Sequence edits in a minibinder against Halomonas DNA polymerase III subunit epsilon

The binder covers a surface of the Halomonas DNA polymerase III epsilon subunit formed by a strand, a long loop and an adjoining helical stretch, where nonpolar side chains lie between several arginines. All structures and outcomes described here are computed, and none is a laboratory measurement.

Target sequence: MQLTTRHFSLFGGSLRSLFKRESDRRRLAGSPFEWLFHPYLGEELVALAFRFAPTDPILSVAAVVFNERRVLTQNAWVATLADRHTVARRALRRHQVEHPTPALMAPTAENIATLAEFIGNRPVVGWGLDQTLGPVNRLFDQRLGFELPNAQVDIERLYQRRQKRSSIDPRLAPDLDQALRHARLTPPGATSLLGEASACALLYMRLTRDAALEA

Starting minibinder, 69 residues: MYDLFDELLKEDGSVPSLELQDNTIIFSISKDSLEKFLERHKKNVKVKEISDGEYLISAKNEKLIVEII

Predicted structure:
């Protein structure tokens, strides 16, 4: 009965995200991006890793497709997004040395659309994804007119839940390297962004297999 | 820094992948791709056959188990 005593409004940011996704879906009906909002019924996921420059509009992305058994390492999208004509040259070179990628692309709608199409409507997985998708979504919204509608798994949260982190000082959150060591995983490519995305996929596989065994 | 994973990924011709078997990460690659990799990197890479079709590749402080598919 009193589901109607007040308007649907309880979690402003969360509710705004839901309204944003529905608004985007309606606006994009009939566009080339409509299918991104369809439910995904397959078994693939996309692991994501990002590196942002501190102050400059430079973003490196690695995305790799995986399933419950394998990281499909040749099915990857890896690039640095920066407009080389407007970004300080020294800032870009520093970023590229610290976070090398095989490609440099201007962050145009066309180039960002290739990333959106690569991800498709598959679930996305990443370390600290709850924190890192905000800036990425602002870029997508600015260039493509929508935020990524994909289901998300933040591996940092999943790992912390499995480690019963409720009793640990929240200021001492582990990083991905610590999580991998605790899981006794030594993924290849520790210094590359693709290697980081692959490591997230492997950690996801490990955590989901462990949960299945406990069930 | 030498990155074994990135160098192996440059070897096209098959669909390489990473698999998790218990605590072991295995990089699957075609025989042709592995042979090309070893020829190009023989000065920097050591290889040891663990069993038929399975190799341990070492470079500096990085090791990787590779399986032929």
């Amino acid at each position: 009965m009193q589901l109607t005593t007040r308007h649907f409004s309880l979690f402003g940011g969360s509710l705004r995200s839901l309204f944003k996704r529905e608004s985007d879906r309606r606006r994009l009906a009939g566009s080339p991006f409509e299918w991104l909002f369809h439910p995904y019924l397959g078994e693939e996921l996309v692991a994501l890793a990002f590196r942002f420059a501190p102050t400059d509009p430079i973003l490196s992305v690695a995305a790799v497709v995986f399933n419950e058994r394998r990281v499909l390492t040749q099915n990857a999208w890896v690039a640095t997004l920066a407009d080389r004509h407007t970004v300080a040259r020294r800032a870009l070179r520093r970023h590229q040395v610290e976070h090398p990628t095989p490609a440099l692309m201007a962050p145009t709608a066309e180039n960002i659309a290739t990333l959106a199409e690569f991800i498709g409507n598959r679930p996305v997985v990443g370390w600290g994804l709850d924190q890192t998708l905000g800036p990425v979504n602002r870029l997508f919204d600015q260039r493509l007119g929508f935020e990524l509608p994909n289901a998300q798994v933040d591996i940092e949260r999943l790992y912390q839940r499995r480690q019963k982190r409720s009793s640990i000082d929240p200021r001492l959150a582990p990083d991905l390297d610590q999580a991998l060591r605790h899981a006794r995983l030594t993924p290849p490519g520790a210094t590359s962004l693709l290697g980081e995305a692959s490591a997230c996929a492997l950690l996801y596989m490990r955590l989901t297999r462990d949960a299945a065994l406990e069930a | 820094m030498y990155d074994l994973f990135d160098e192996l990924l440059k070897e096209d011709g098959s669909v390489p992948s990473l698999e998790l078997q218990d605590n072991t990460i295995i990089f699957s690659i075609s025989k042709d791709s592995l042979e090309k990799f070893l020829e190009r990197h023989k000065k920097n890479v050591k290889v040891k056959e663990i069993s038929d079709g399975e190799y341990l590749i070492s470079a500096k402080n990085e090791k990787l188990i590779v399986e032929i598919i």

Each candidate is made from the parent sequence, meaning the best design up to that point, and is compared with it. Edits always refer to the binder.

The first candidate carries Asp3Phe, in a loop where the aspartate hydrogen-bonds to target Thr191. With this edit, the binder is predicted to bind better than the parent sequence, and Phe3 is carried forward. The ring only grazes target Ala190, so the benefit may come from removing the charge or from a shift in pose, which brings binder Phe5 against target Thr186 and Leu202.

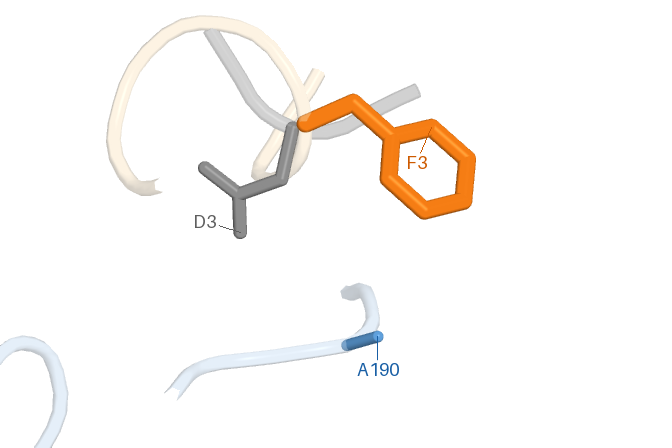
Asp3Phe beside target Ala190, with the old binder laid onto the new pose, the old side chain gray, the new one orange and target residues blue. In every panel, a dashed line is a polar contact in that particular model; the text follows the consensus of the predictions, so the two can differ.

Tyr2Arg/Leu20Tyr changes a loop residue with no stable target contact and a first-strand leucine that rests against target Leu185, Met205, Arg206 and Arg209. In this variant, predicted recognition of the target is far poorer. No reliable bound pose emerges. Tyrosine may be too large or polar for the leucine's site, although the two edits cannot be separated.

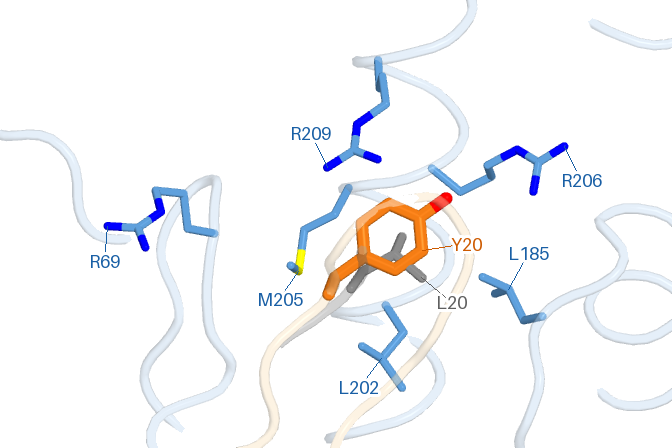
Leu20Tyr among target Leu185, Met205, Arg206 and Arg209.

Met1Gly/Leu18Ala alters the noncontacting N-terminal residue and a first-strand leucine that pairs with the backbone of target Val71 while lying against Val71 and Thr73. The pair amounts to a large predicted loss for binding. The binder cannot be placed with confidence. Alanine retains the backbone groups needed for pairing, so lost side-chain packing is a plausible cause, though Met1Gly may contribute.

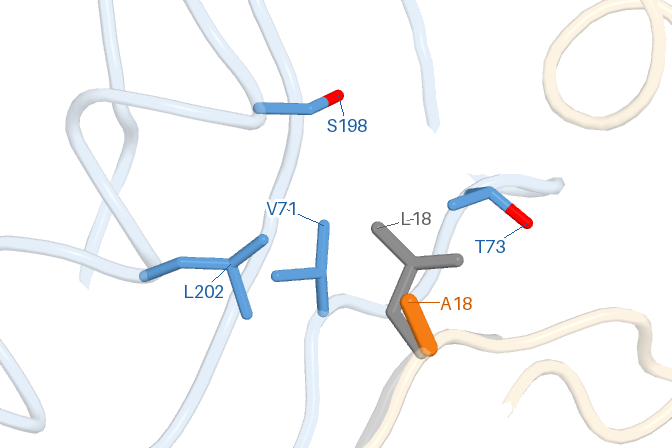
Leu18Ala with target Val71, Thr73, Ser198 and Leu202.

In Leu20Phe/Gln21Asn/Ile25Gly, Leu20 changes along with its neighbor, which brushes target Arg209, and a second-strand isoleucine that meets target Leu185 and Leu202. Compared with the parent sequence, this candidate shows a large loss of predicted affinity. Its pose is unresolved. Enlarging one nonpolar side chain while deleting another probably spoils their joint fit, and glycine may also destabilize the strand.

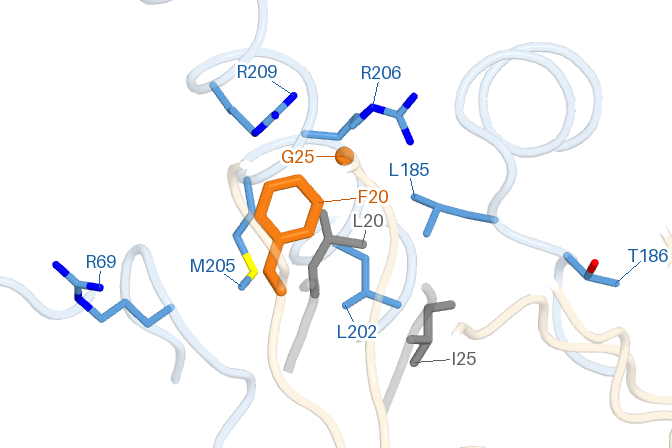
Leu20Phe and Ile25Gly with target Leu185, Leu202, Met205 and Arg209.

Glu62Phe replaces a fifth-strand glutamate that lies against target Pro187. With this edit, modelled binding comes out far weaker than for the parent sequence. The ring reaches target Pro187 and Pro188, while binder Phe5 loses target Thr186 and Leu202, and binder Ser17 loses its packing against target Arg70. The added bulk may displace more useful contacts.

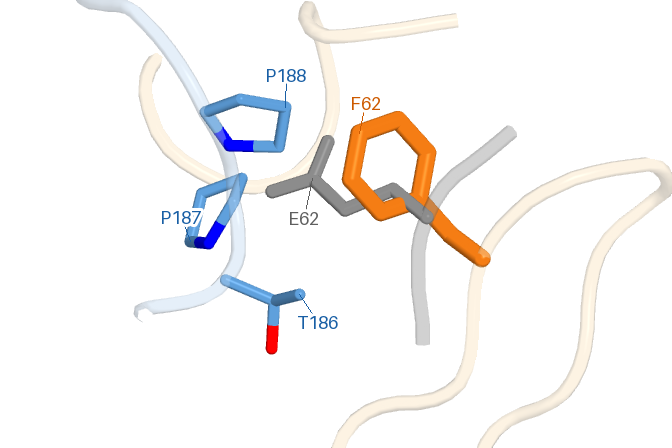
Glu62Phe beside target Thr186, Pro187 and Pro188.

Glu19Ala shortens a first-strand residue that forms salt bridges with target Arg69 and Arg70. The candidate underperforms the parent sequence in the prediction. Alanine still touches Arg70, but the salt bridges disappear, as do backbone hydrogen bonds from binder Pro16 to target Thr73 and Gln74. A methyl group probably offers the arginine too little surface to replace what glutamate supplies.

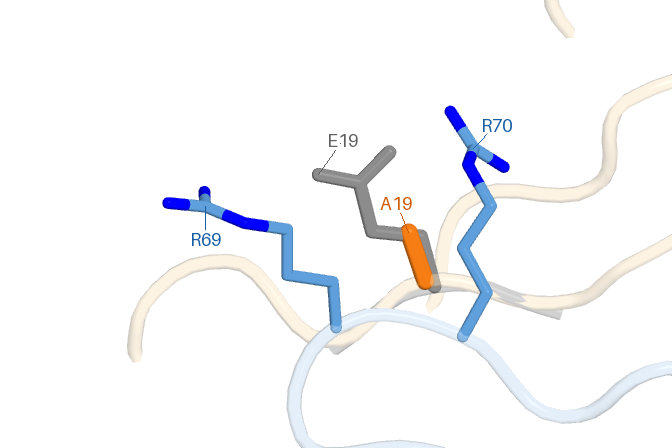
Glu19Ala beside target Arg69 and Arg70.

Leu18Trp/Asn23Gln/Ser28Tyr changes the leucine over target Val71 and Thr73, a loop asparagine hydrogen-bonded to target Arg206, and a second-strand serine that skims target Arg70. Carrying these edits, the binder is expected to bind far worse than the parent sequence. No dependable complex is obtained. Tryptophan could crowd the paired strands, but its effect is not isolated.

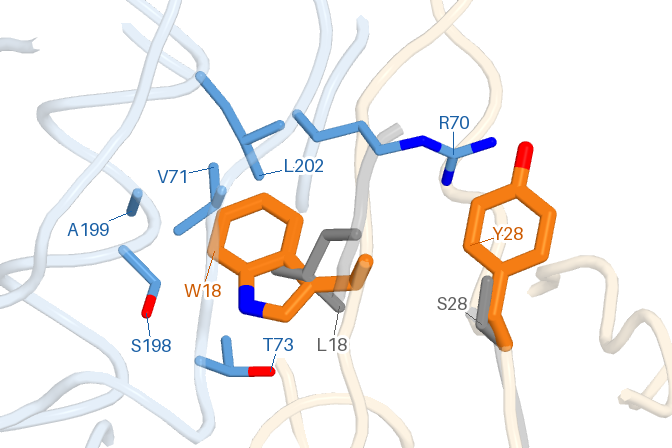
Leu18Trp and Ser28Tyr laid onto the earlier design's pose, with target Arg70, Val71, Thr73 and Leu202.

Pro16Gln/Asn23Asp edits a first-strand proline whose backbone bonds to target Thr73 and Gln74, together with the asparagine at target Arg206. Predicted recognition is better, and this candidate becomes the parent sequence. Gln16 keeps the backbone pairing, and Asp23 forms salt bridges with target Arg184 and Arg206. A carboxylate plausibly suits those arginines, and glutamine generally suits a strand better than proline, so either edit could be responsible.

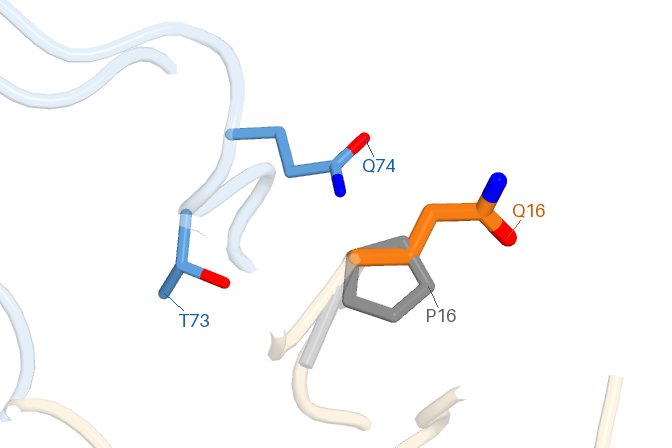
Pro16Gln beside target Thr73 and Gln74.

Gln16Thr replaces the new glutamine, which pairs with target Thr73 and Gln74 and leans on the latter. The edit is essentially neutral for predicted binding, and Gln16 stays. Threonine preserves both the pairing and the packing, suggesting that these contacts do not require a particular side chain.

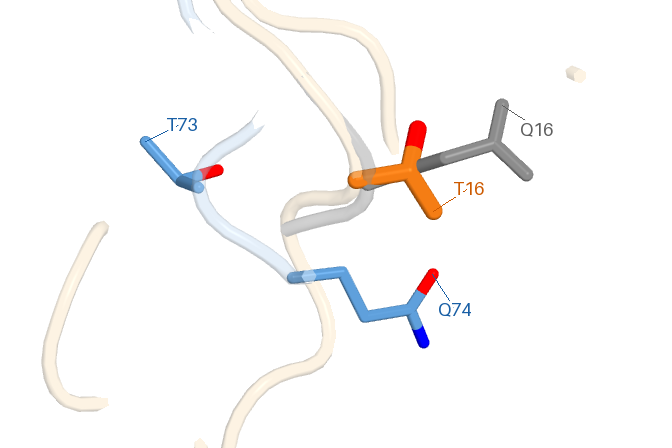
Gln16Thr beside target Thr73 and Gln74.

Phe5Leu alters a first-helix residue whose ring covers target Gly195, Ser198 and Leu202. Relative to the parent sequence, the binder shows a loss of computed affinity. Leucine makes only glancing contact with target Pro187 and Gly195. A broad, flat ring probably fills the space over this glycine better than a smaller, branched group.

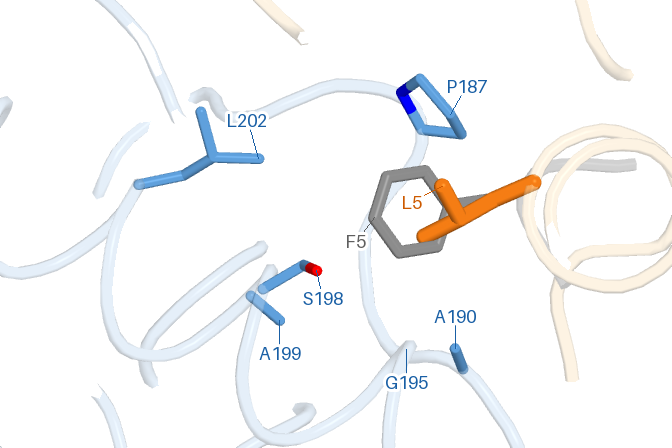
Phe5Leu with target Pro187, Gly195, Ser198 and Leu202.

Phe3Asn/Ser14Gly changes the phenylalanine, now against target Gly189 and Thr191, and a loop serine with no persistent contact. Predicted binding comes out about equal to that of the parent sequence, which is retained. Asn3 hydrogen-bonds to the backbone of target Pro187, and Gly14 remains unengaged. A neutral polar residue can apparently stand in for the ring.

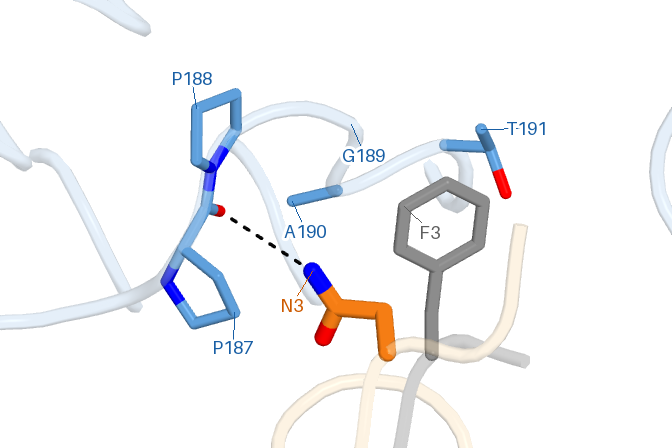
Phe3Asn beside the target loop from Pro187 to Thr191.

Ser17Leu/Asp22Lys/Ile25Ala changes a first-strand serine that hydrogen-bonds to target Arg70 and touches Leu72, a loop aspartate whose backbone bonds to target Arg206, and the isoleucine against target Leu202. The candidate is predicted to underperform the parent sequence by a wide margin. Its placement is uncertain. A lost hydrogen bond, a positive charge near arginines and reduced nonpolar packing are all possible causes.

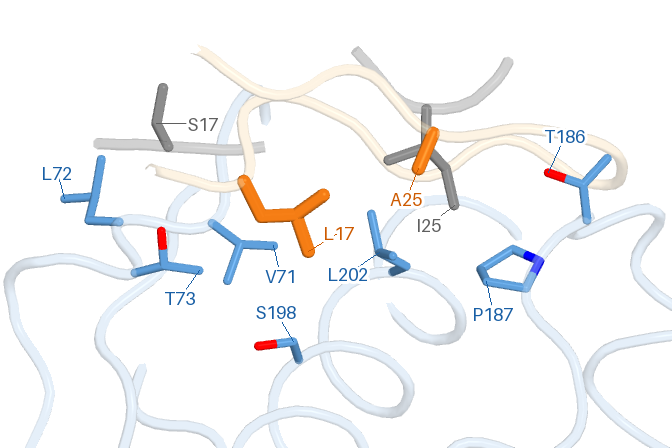
Ser17Leu and Ile25Ala laid onto the earlier design's pose, with target Val71, Leu72, Pro187 and Leu202.

Val15Leu/Gln16Met replaces a loop valine, whose backbone bonds to target Thr73, and the glutamine paired with target Thr73 and Gln74. Carrying both edits, the binder is predicted to bind worse than the parent sequence. Leu15 adds packing against Thr73, but Met16 loses the backbone pairing, and binder Phe5 leaves target Ser198 and Leu202. The extra nonpolar contact seemingly fails to compensate.

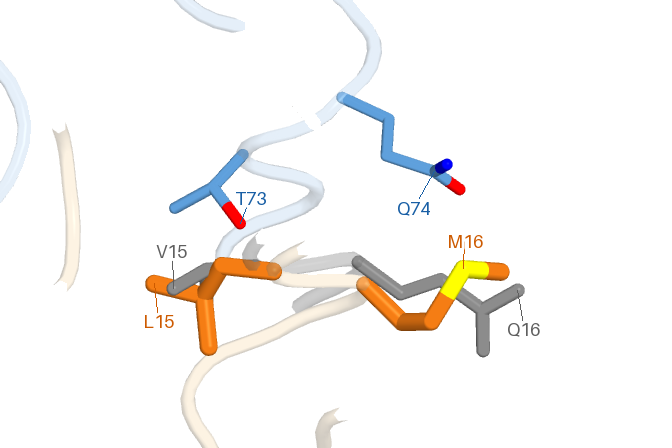
Val15Leu and Gln16Met beside target Thr73 and Gln74.

Phe5Tyr/Glu19Val/Asp23Gln changes the ring over target Gly195, the glutamate bridged to target Arg70, and the aspartate bridged to target Arg184 and Arg206. Modelled recognition is about the same, and the parent sequence stands. Tyr5 contacts target Pro188 and Gly195 and hydrogen-bonds to the backbone of Gly195 and Ala199. Val19 and Gln23 lie against their respective arginines. The salt bridges may be dispensable, or the tyrosine may offset their loss.

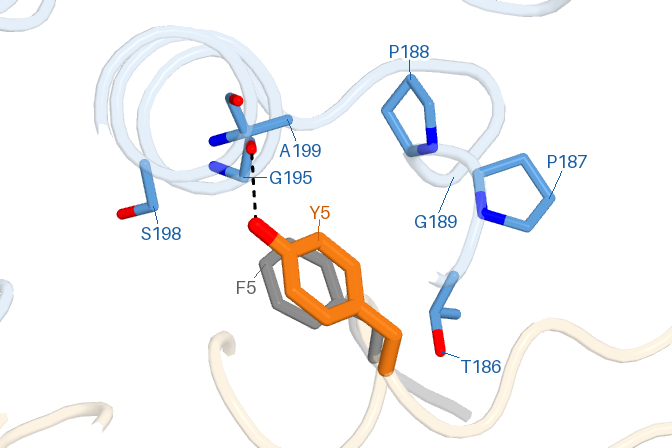
Phe5Tyr with target Pro188, Gly195, Ser198 and Ala199.

Glu11Pro/Asp22Gly/Lys31Glu edits a loop glutamate and a second-helix lysine, neither in steady contact with the target, and the aspartate whose backbone bonds to target Arg206. Together they are a predicted gain for binding, and all three enter the parent sequence. Pro11 reaches target Val78 and Pro102, Gly22 keeps the backbone bond, and Glu31 has no stable partner. Binder Leu9 also meets target Leu194, while binder Val15 and Ser17 add backbone bonds to target Gln74 and Thr73. Proline may organize the loop while adding nonpolar contact, but its contribution is not isolated.

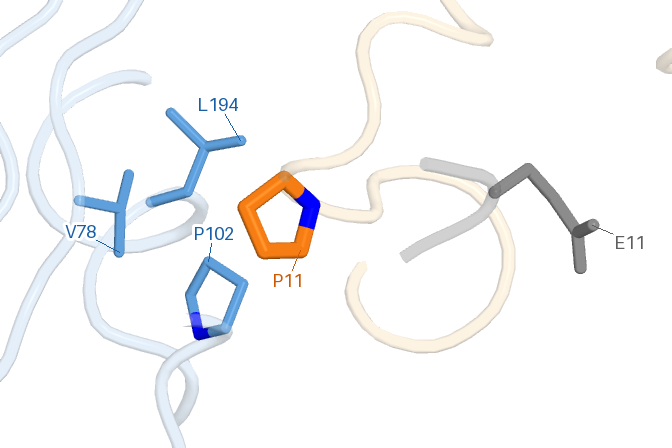
Glu11Pro with target Val78, Pro102 and Leu194, the old binder laid onto the new pose.

Phe3Asn/Ser28Glu replaces the ring against target Gly189 and a serine that now has no lasting contact. Compared with the parent sequence, the binder shows essentially no change in predicted affinity, and neither edit is kept. Asn3 bonds to the backbone of Gly189, and Glu28 forms a salt bridge with target Arg70. That bridge may add little because binder Glu19 already pairs with the same arginine.

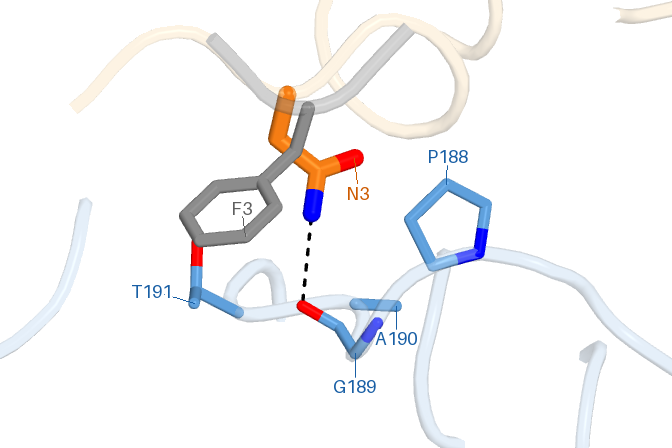
Phe3Asn with target Pro188, Gly189, Ala190 and Thr191.

Asp6Leu changes a first-helix aspartate that touches target Ala190 and hydrogen-bonds to target Thr191 and Ser192. Computed binding comes out weaker than for the parent sequence. Leucine lies against the same residues, but its side chain cannot form hydrogen bonds. This hydroxyl-bearing part of the loop appears to prefer a polar acceptor.

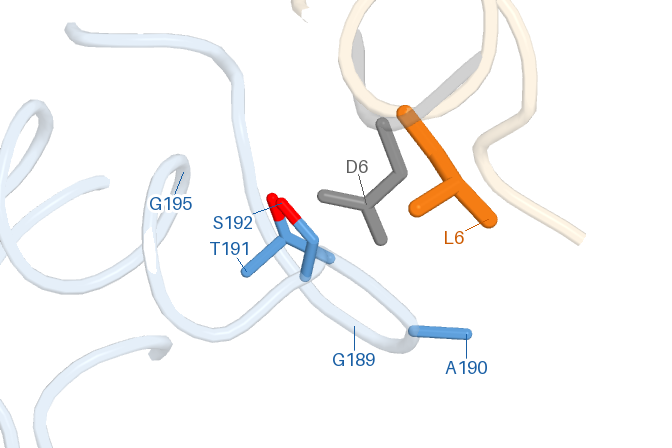
Asp6Leu beside target Ala190, Thr191 and Ser192.

Glu19Tyr replaces the glutamate that lies along target Arg70 and forms a salt bridge with it. The candidate is predicted to perform like the parent sequence, and Glu19 stays. Tyrosine rests against Arg70 without a salt bridge. Taken with the alanine and valine variants, this suggests that sufficient packing against the arginine can substitute for charge pairing.

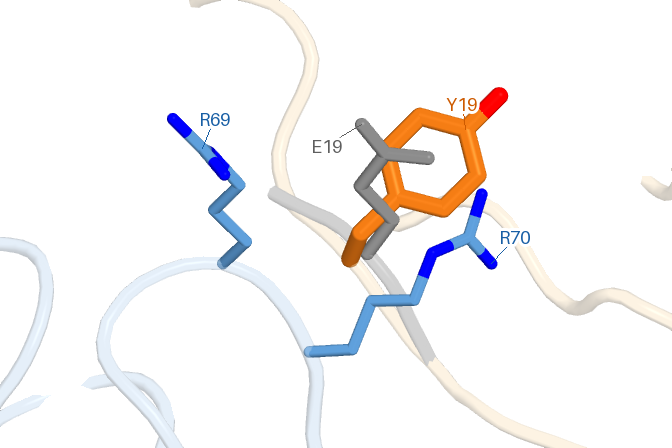
Glu19Tyr beside target Arg69 and Arg70.

The best design overall carries Asp3Phe/Glu11Pro/Pro16Gln/Asp22Gly/Asn23Asp/Lys31Glu. It is predicted to bind far better than the starting design, and its interface is modelled with confidence.

Final sequence: MYFLFDELLKPDGSVQSLELQGDTIIFSISEDSLEKFLERHKKNVKVKEISDGEYLISAKNEKLIVEII

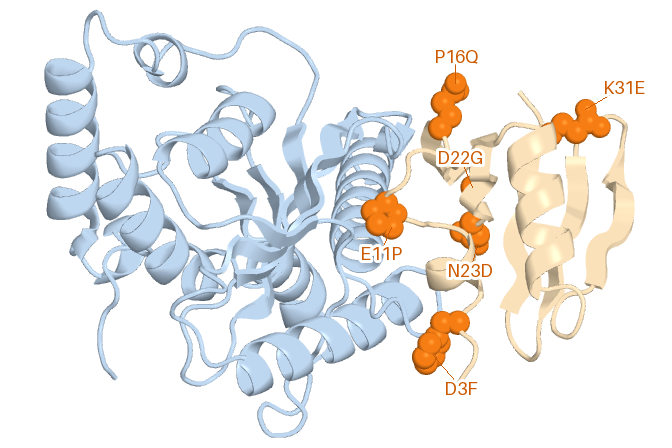
The whole final complex, with the target pale blue, the binder pale orange and side chains that differ from the start as orange spheres.

The predictions favor a binder whose residues 15 to 18 make backbone hydrogen bonds along target Val71, Thr73 and Gln74, with glutamine or threonine at position 16. They favor medium-sized aliphatic side chains at binder positions 18, 20 and 25, facing target Val71, Leu185, Leu202 and Met205, although that evidence comes entirely from combined edits. In the binder's first helix, they prefer an aromatic ring at position 5 over target Gly195 and a hydrogen-bond acceptor such as aspartate at position 6 beside target Thr191 and Ser192.

Around this center, predicted gains accompany an uncharged residue at binder position 3 and, within combined edits, Pro11 near target Val78 and Pro102 and Asp23 between target Arg184 and Arg206. Binder position 19 appears to need enough side chain to cover target Arg70, with or without a charge. The predictions disfavor alanine there, leucine at position 5 or 6, phenylalanine at position 62, and combinations that disrupt the backbone pairing or markedly change side-chain size at positions 18, 20 and 25.